# Shaping a nanobody against an AIG2 family protein

A tryptophan offers its broad indole ring from a strand of our target, an AIG2 family protein from Desulfovibrio. What should a nanobody place against it, and against the strands, loops and helix nearby? Every structure and binding effect discussed here is computed, not measured.

Target: MSSPFRLFVYGTLKQGGEYHDRFCSDAVAVIPCLVQGRIFERPEGYPTLFVPPGIILAHGTADREADAARCNDPVPPHLSPQSYLEACPPWGHVFGQLMLFRKALPHMERLDALEDFFPGKPSMYERVLVPVWSQGQLLASWTYVSPHSHRFESDCRT

Starting nanobody: QVQLVESGGGLVQAGGSLRLSCAASGSVFNILIVGWYRQAPGKERELVAAIVLEPDTFYADSVKGRFTISRDNAKNTVYLQMNSLKPEDTAVYYCNFKLRRVSGGDSYTENYWGKGTPVTVSS

Modelled complex:
């Protein structure tokens, strides 16, 4: 029995985006939301999300069912919904969509393949669990980010 | 490049009402979040109310049901209607606009703050 999971999307997987219908059509909910972070868009047109390292709750693994269950993890109390709207420079907020899937398999495997995320190996993008602000609360949700977020000089941890 | 001017603060008796306004001028486009913050003497600044995505709003628990945030996009103005005011609402109130900017492929947030408008609620 496959666990449900949440996915934050900010690029081609968004509703109306190029890959949404191919990879996200089974989403049972699509909700506007935001995450702390920064977008860099290459001239080739692929947006890349960077997040403050201090908001990463977990890193993706090969055990995608266990990963999906991590969406039920409480967000740490130092990351209150009120304080999350205050990003420490150079970080800001990235608007996107929160998608709910009823089953991790096969959807998470397909998404990992699309994003070139290879658990335990060097990857183009990393799958990380982060708090996502939606409707006045923070929800733990998976997303795909640059493995190079450490290149930004500040971390808004307290 | 963006200037924020708050108005509508002042002295009011407990139970009274005030309406704060924040007019934004300059390069005011690509608005992500607009909000009101307050800071009482010796306290940290706190978020009071915000419009994130309409109709998505946020209110601090201490003001829910008493304060209402709204905005007039044609005038680039945000309002805070404050009803049933209490002495603990005494603070300097600041408006904040968070704007999305893009430069050289980089998408980032610019924060603009007003200078604040004092509100004093007498007992």
């Amino acid at each position: 029995m496959s666990s449900p999971f949440r996915l934050f999307v900010y690029g081609t997987l968004k509703q109306g985006g190029e890959y949404h219908d191919r990879f996200c059509s089974d989403a049972v909910a699509v909700i506007p939301c935001l995450v702390q972070g920064r977008i860099f868009e290459r001239p080739e047109g692929y947006p890349t999300l960077f997040v403050p390292p201090g908001i990463i709750l977990a890193h993706g693994t090969a055990d995608r069912e266990a990963d999906a269950a991590r969406c039920n993890d409480p967000v740490p109390p130092h990351l209150s919904p009120q304080s999350y709207l205050e990003a420490c420079p150079p970080w800001g907020h990235v608007f996107g969509q929160l998608m709910l899937f009823r089953k991790a398999l096969p959807h998470m495997e397909r998404l990992d393949a699309l994003e070139d995320f290879f658990p335990g190996k060097p990857s183009m993008y990393e799958r990380v669990l982060v708090p996502v602000w939606s409707q006045g609360q923070l929800l733990a949700s998976w997303t795909y980010v640059s493995p190079h977020s450490h290149r930004f000089e500040s971390d808004c941890r307290t | 490049q963006v200037q924020l001017v708050e108005s509508g603060g002042g002295l009011v008796q407990a139970g009274g009402s005030l309406r704060l306004s924040c007019a934004a001028s300059g390069s005011v486009f690509n608005i992500l979040i607009v909000g009101w913050y307050r800071q009482a003497p010796g306290k940290e600044r706190e978020l009071v109310a915000a419009i994130v995505l309409e109709p998505d709003t946020f209110y601090a628990d201490s003001v829910k049901g008493r304060f209402t945030i709204s905005r007039d996009n044609a005038k680039n103005t945000v309002y805070l209607q404050m009803n049933s005011l209490k002495p603990e609402d005494t603070a300097v109130y600041y408006c904040n606009f968070k704007l999305r900017r893009v430069s050289g492929g980089d998408s980032y947030t610019e924060n603009y703050w007003g200078k604040g408008t004092p509100v004093t609620v007498s007992s």

Numbering runs sequentially along each chain, not by an antibody scheme. Each step mutates the binder and is compared with the parent, the best design so far.

## 1. T109R

Binder Thr109, in CDR3, only grazes target Gly92 and His93. What happens with arginine there?

The predicted effect is strongly negative, and no reliable pose emerges. A long, charged side chain may not fit where the compact threonine sits.

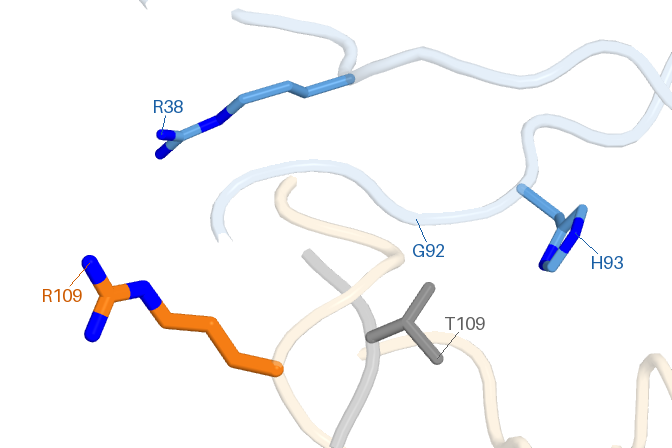
T109R near target Arg38, Gly92 and His93, with the old side chain gray, the new one orange and target residues blue. These views use one predicted model apiece and draw its polar contacts as dashes; the text counts only contacts that most of the models share.

## 2. V52I, L53V, D56P

In the binder's CDR2, Val52 packs against target Leu34, Leu85 and Trp133, and Leu53 against Pro32 and Phe95. Asp56 touches target Trp133 and hydrogen-bonds to the Gln135 backbone. What if all three change?

The variant ranks worse, with its placement uncertain. Proline cannot make aspartate's side-chain hydrogen bond, but any of the three mutations could be responsible.

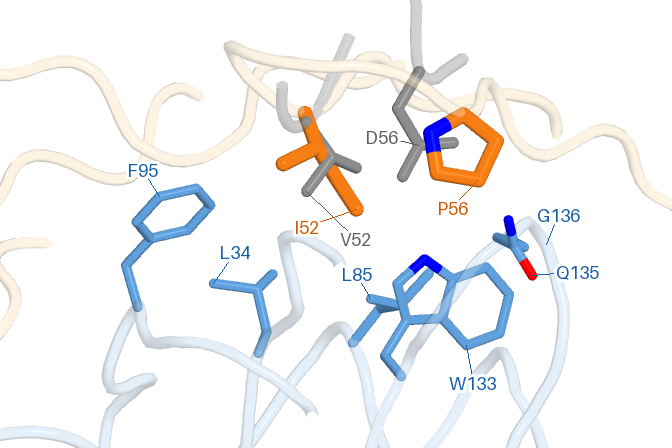
V52I and D56P near target Leu34, Leu85, Trp133 and Gln135.

## 3. I33L

Binder Ile33, in CDR1, rests on target His93. How does its isomer compare?

Leucine ranks far worse and yields no dependable pose. Size and hydrophobicity are preserved, so isoleucine's branching close to the backbone probably matters.

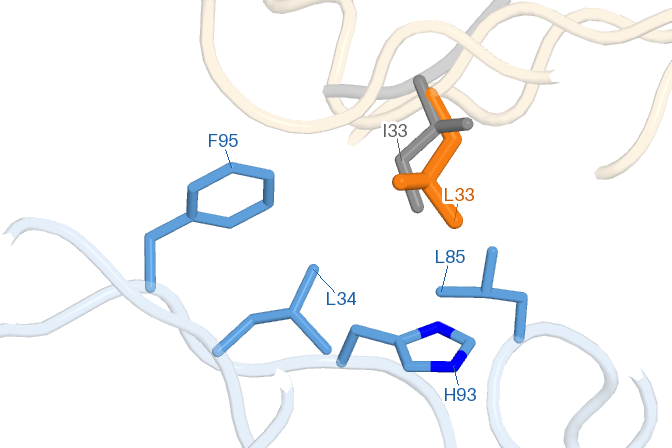
I33L near target Leu34, Leu85 and His93.

## 4. K98Q

Binder Lys98, in CDR3, also lies against target His93. What does a neutral amide do here?

It is predicted to be beneficial, and K98Q enters the parent. Gln98 hydrogen-bonds to target His93 and the Leu85 backbone, plausibly because an amide can both donate and accept. Binder Tyr37 gains a bond to the target's Ala87 backbone, while binder Leu47 loses its packing on target Gln82 and binder Asp56 its bond to Gln135.

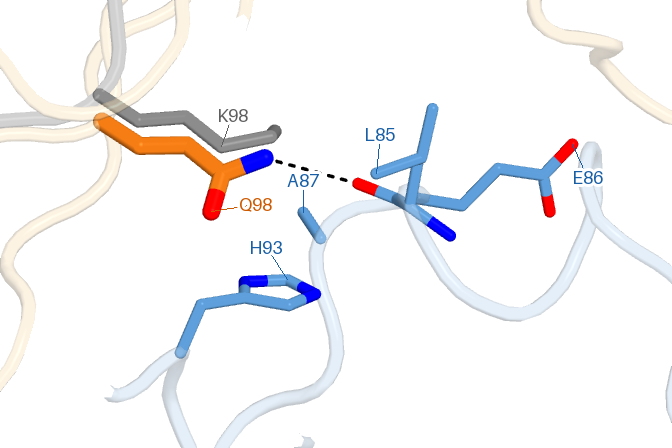
K98Q near target Leu85, Ala87 and His93.

## 5. D56E

Binder Asp56 now packs on target Trp133. Does one more methylene matter?

The mutation is predicted to be neutral, so the parent stays. Glu56 touches target Gln135 and bonds to its backbone, while binder Leu53 picks up Trp133. This looks like an even trade.

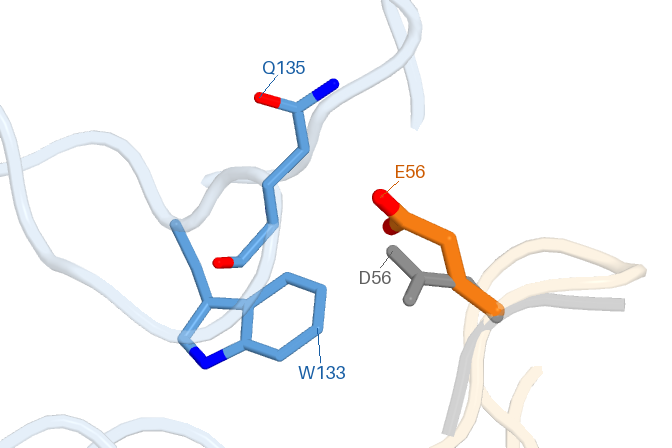
D56E near target Trp133 and Gln135.

## 6. I33R

What if binder Ile33, still against target His93, becomes arginine?

This is predicted to be strongly deleterious, and the model cannot settle on a pose. Together with leucine, it suggests a pocket that needs isoleucine's particular shape.

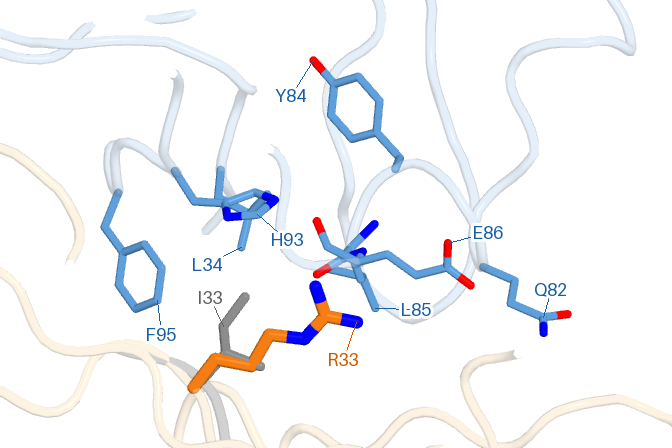
I33R, overlaid on the parent's pose, near target Leu34, Leu85 and His93.

## 7. L32I, F58P, Y108F

Binder Leu32 contacts target Phe95, binder Phe58 covers the target helix at Pro81, Gln82 and Leu85, and binder Tyr108 leans on target Arg38. How do these mutations fare together?

They rank far worse, with no trustworthy pose. Replacing the ring on the helix with backbone-constraining proline is a natural suspect, though it is not tested alone.

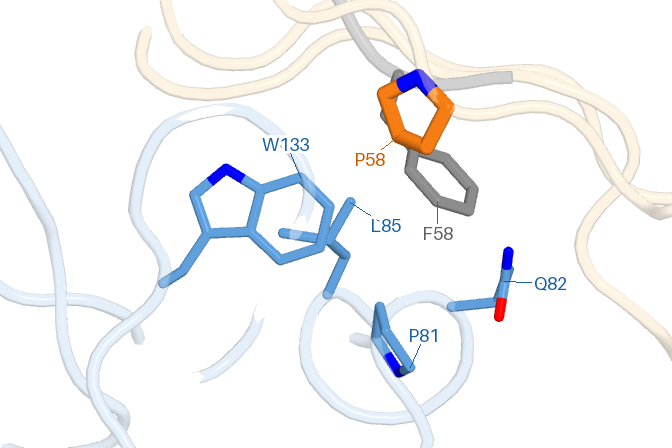
F58P near target Pro81, Gln82 and Leu85.

## 8. T109L

Binder Thr109 now packs against target Gly92. What about a nonpolar replacement?

Leucine's predicted effect is strongly negative, and its contacts remain unresolved. Like arginine, it is larger than threonine and lacks the hydroxyl, so either crowding or lost hydrogen bonding could explain both results.

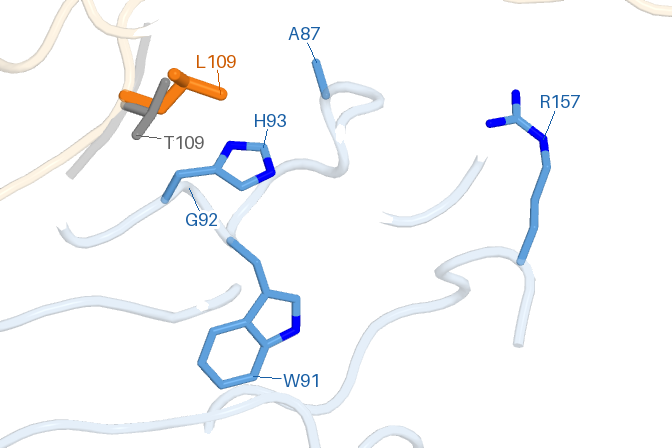
T109L near target Trp91, Gly92 and His93.

## 9. V52S, D56E, S107G

Binder Val52 touches target Leu85 and Trp133, and binder Asp56 shares that tryptophan. Binder Ser107 pairs backbone to backbone with target Ile39. What comes of changing all three?

The design ranks far worse and has no clear pose. D56E alone is neutral in this parent, which points toward lost nonpolar packing at 52, a floppier backbone at 107, or the combination.

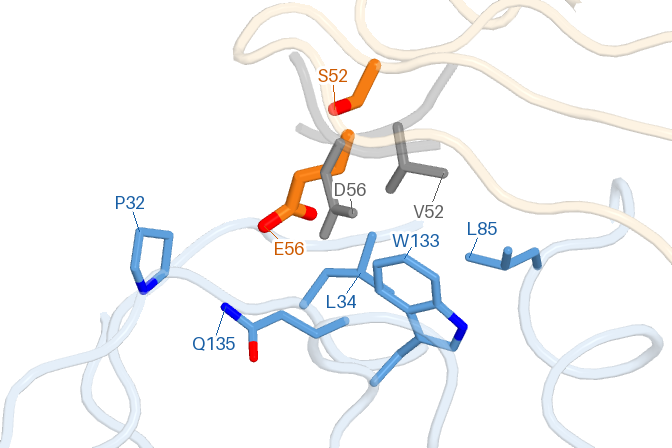
D56E and V52S, overlaid on the parent's pose, near target Leu85, Trp133 and Gln135.

## 10. G104L

Binder Gly104, in CDR3, just brushes target Phe40. What does adding a side chain do?

The ranking hardly moves, and the parent is kept. Leu104 makes the same glancing contact, so it probably lies at the margin of the interface.

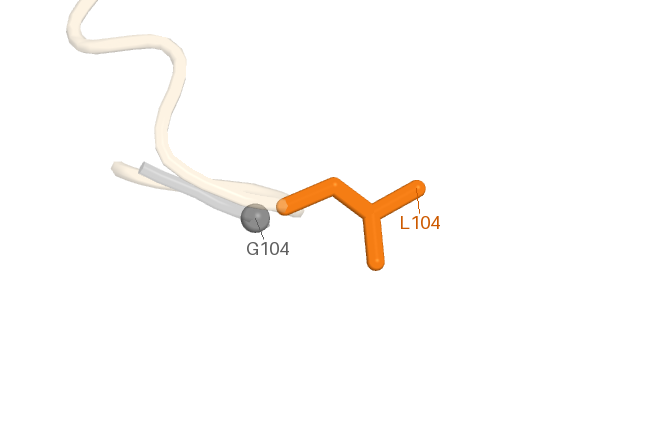
G104L, with no target residue close enough to be drawn.

## 11. L53Y

Binder Leu53 lies across target Pro32, Cys33 and Phe95. How does an aromatic ring fare there?

The predicted effect is positive, and Tyr53 joins the parent. It keeps only the Phe95 contact, but its neighbors shift: binder Leu32 moves from target Phe95 to His93, Ile33 reaches target Leu85, and Asp56 hydrogen-bonds to target Trp133. Binder Gly105 loses its backbone bond to target Glu41, and Asp106 its salt bridge to target Arg38. The benefit may come from this overall reseating.

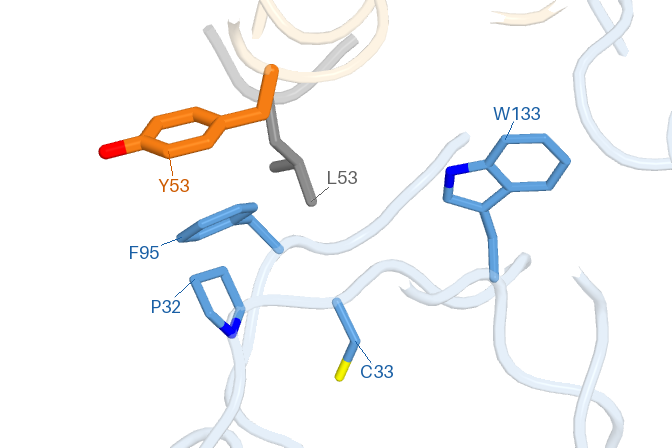
L53Y near target Pro32, Cys33, Phe95 and Trp133.

## 12. D56E

Binder Asp56 now hydrogen-bonds to target Trp133 and the Gly136 backbone, and packs on Trp133 and Gln135. What does glutamate do in this setting?

Here it is predicted to be deleterious. Glu56 retains only the Trp133 packing. The binder's bonds to target Glu41 and Arg38 return, but its Leu32 leaves target His93, its Ile33 leaves Leu85, and its Gln98 leaves Ala87. Extra length seems to cost more once aspartate has its hydrogen bonds in place.

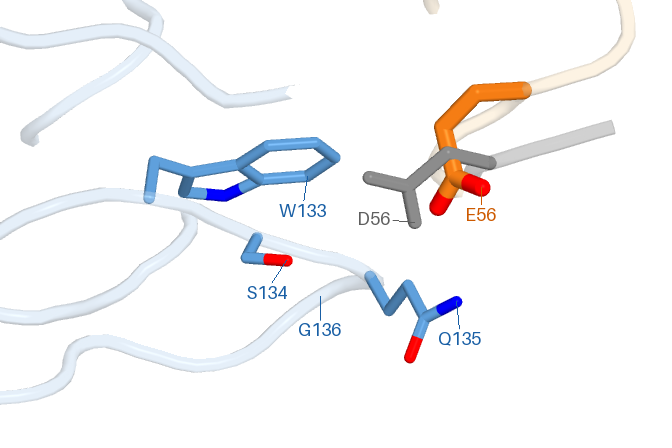
D56E near target Trp133, Gln135 and Gly136.

## 13. Y53L, P55T, R100Q

Binder Tyr53 rests on target Phe95, while binder Pro55 and Arg100 have no lasting target contact. What happens when leucine returns alongside these other mutations?

The combination ranks better and becomes the parent. Leu53 spans target Pro32, Cys33, Leu34 and Phe95, Gln100 skims Phe95, and Thr55 makes no stable contact. Removing the proline or the charge may help the loops settle, but no single mutation can take the credit.

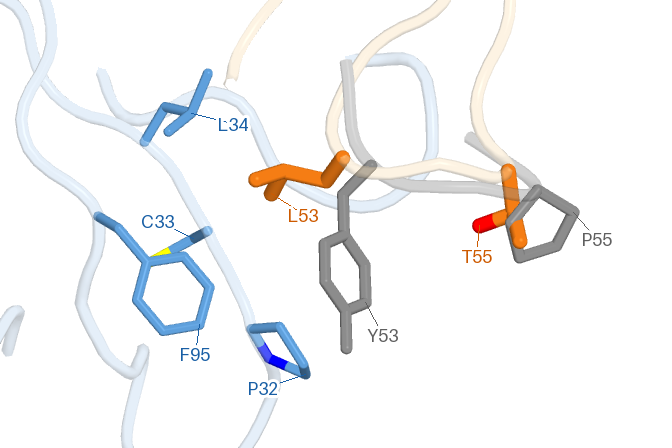
Y53L and P55T near target Pro32, Cys33, Leu34 and Phe95.

## 14. Y108Q

Binder Tyr108 packs against target Arg38. How does an amide compare with the ring?

The predicted effect is negligible, so tyrosine stays. Gln108 hydrogen-bonds to Arg38, while binder Asp56 loses its packing on target Trp133. The arginine apparently accepts either kind of partner.

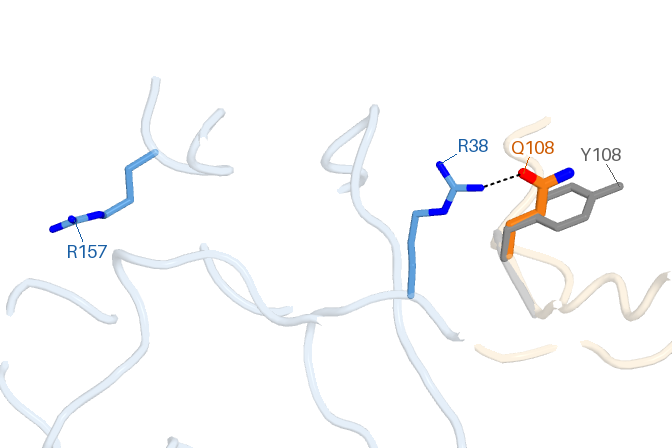
Y108Q near target Arg38 and Arg157.

## 15. G105R

Binder Gly105 lightly touches target Ile39 and Glu41. What does arginine bring?

It ranks about level with the parent and is not adopted. Arg105 packs on target Phe40, Glu41 and Pro43 and pairs with the Glu41 backbone. Binder Asp106 exchanges its own Glu41 bond for a salt bridge to target Arg38. The added contacts do not explain the unchanged ranking.

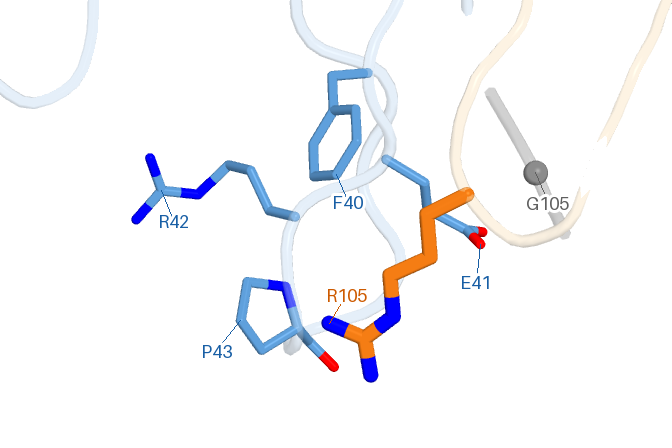
G105R near target Phe40, Glu41 and Pro43.

## 16. L32F

Binder Leu32 sits against target His93. What if it becomes phenylalanine?

The mutation is predicted to be strongly deleterious. Phe32 holds no consistent contact, binder Ile33 loses target Leu85, and binder Glu46 and Asp56 lose hydrogen bonds to target Gln82 and Trp133, respectively. The ring is probably too bulky to let the binder sit as before.

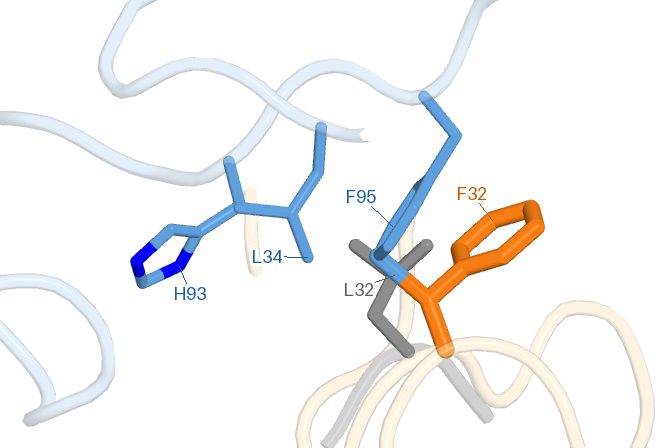
L32F near target Leu34, His93 and Phe95.

## What this target wants

The best design comes from step 13 and carries P55T, K98Q and R100Q. It ranks far better than the start, with a confidently predicted interface.

Final nanobody: QVQLVESGGGLVQAGGSLRLSCAASGSVFNILIVGWYRQAPGKERELVAAIVLETDTFYADSVKGRFTISRDNAKNTVYLQMNSLKPEDTAVYYCNFQLQRVSGGDSYTENYWGKGTPVTVSS

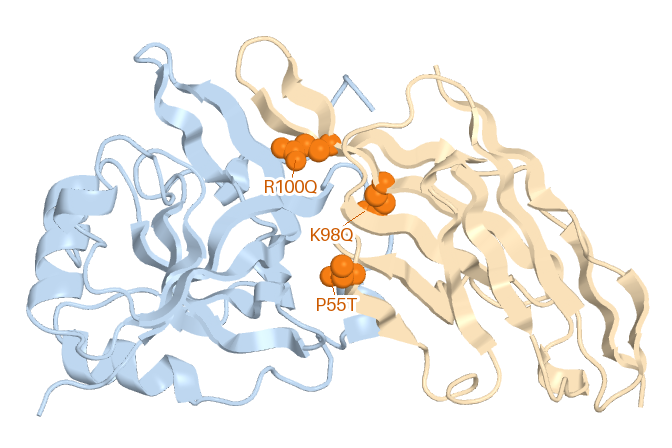
The final complex, with the target pale blue, the binder pale orange and side chains that differ from the start as orange spheres.

The predictions favor closely fitted nonpolar side chains at the center. Binder Leu32 and Ile33 meet target His93, Val52 covers target Leu34, Leu85 and Trp133, and Phe58 lies on the helix. Binder position 53 accommodates leucine or tyrosine against target Phe95.

Around them, the predictions favor precise hydrogen bonding: glutamine at binder 98 for target His93 and the Leu85 backbone, short aspartate at 56 for target Trp133 and Gln135, and small threonine at 109 for the His93 backbone. Binder Ser107 pairs with target Ile39, and framework residues Tyr37, Glu46 and Leu47 hold the target stretch from Gln82 to Ala87.

Binder positions 104, 105 and 108 tolerate the replacements tried, without predicted gain. What the predictions disfavor is extra bulk at 32 or 109, a different shape at 33, and a longer acid at 56 once its hydrogen bonds are established.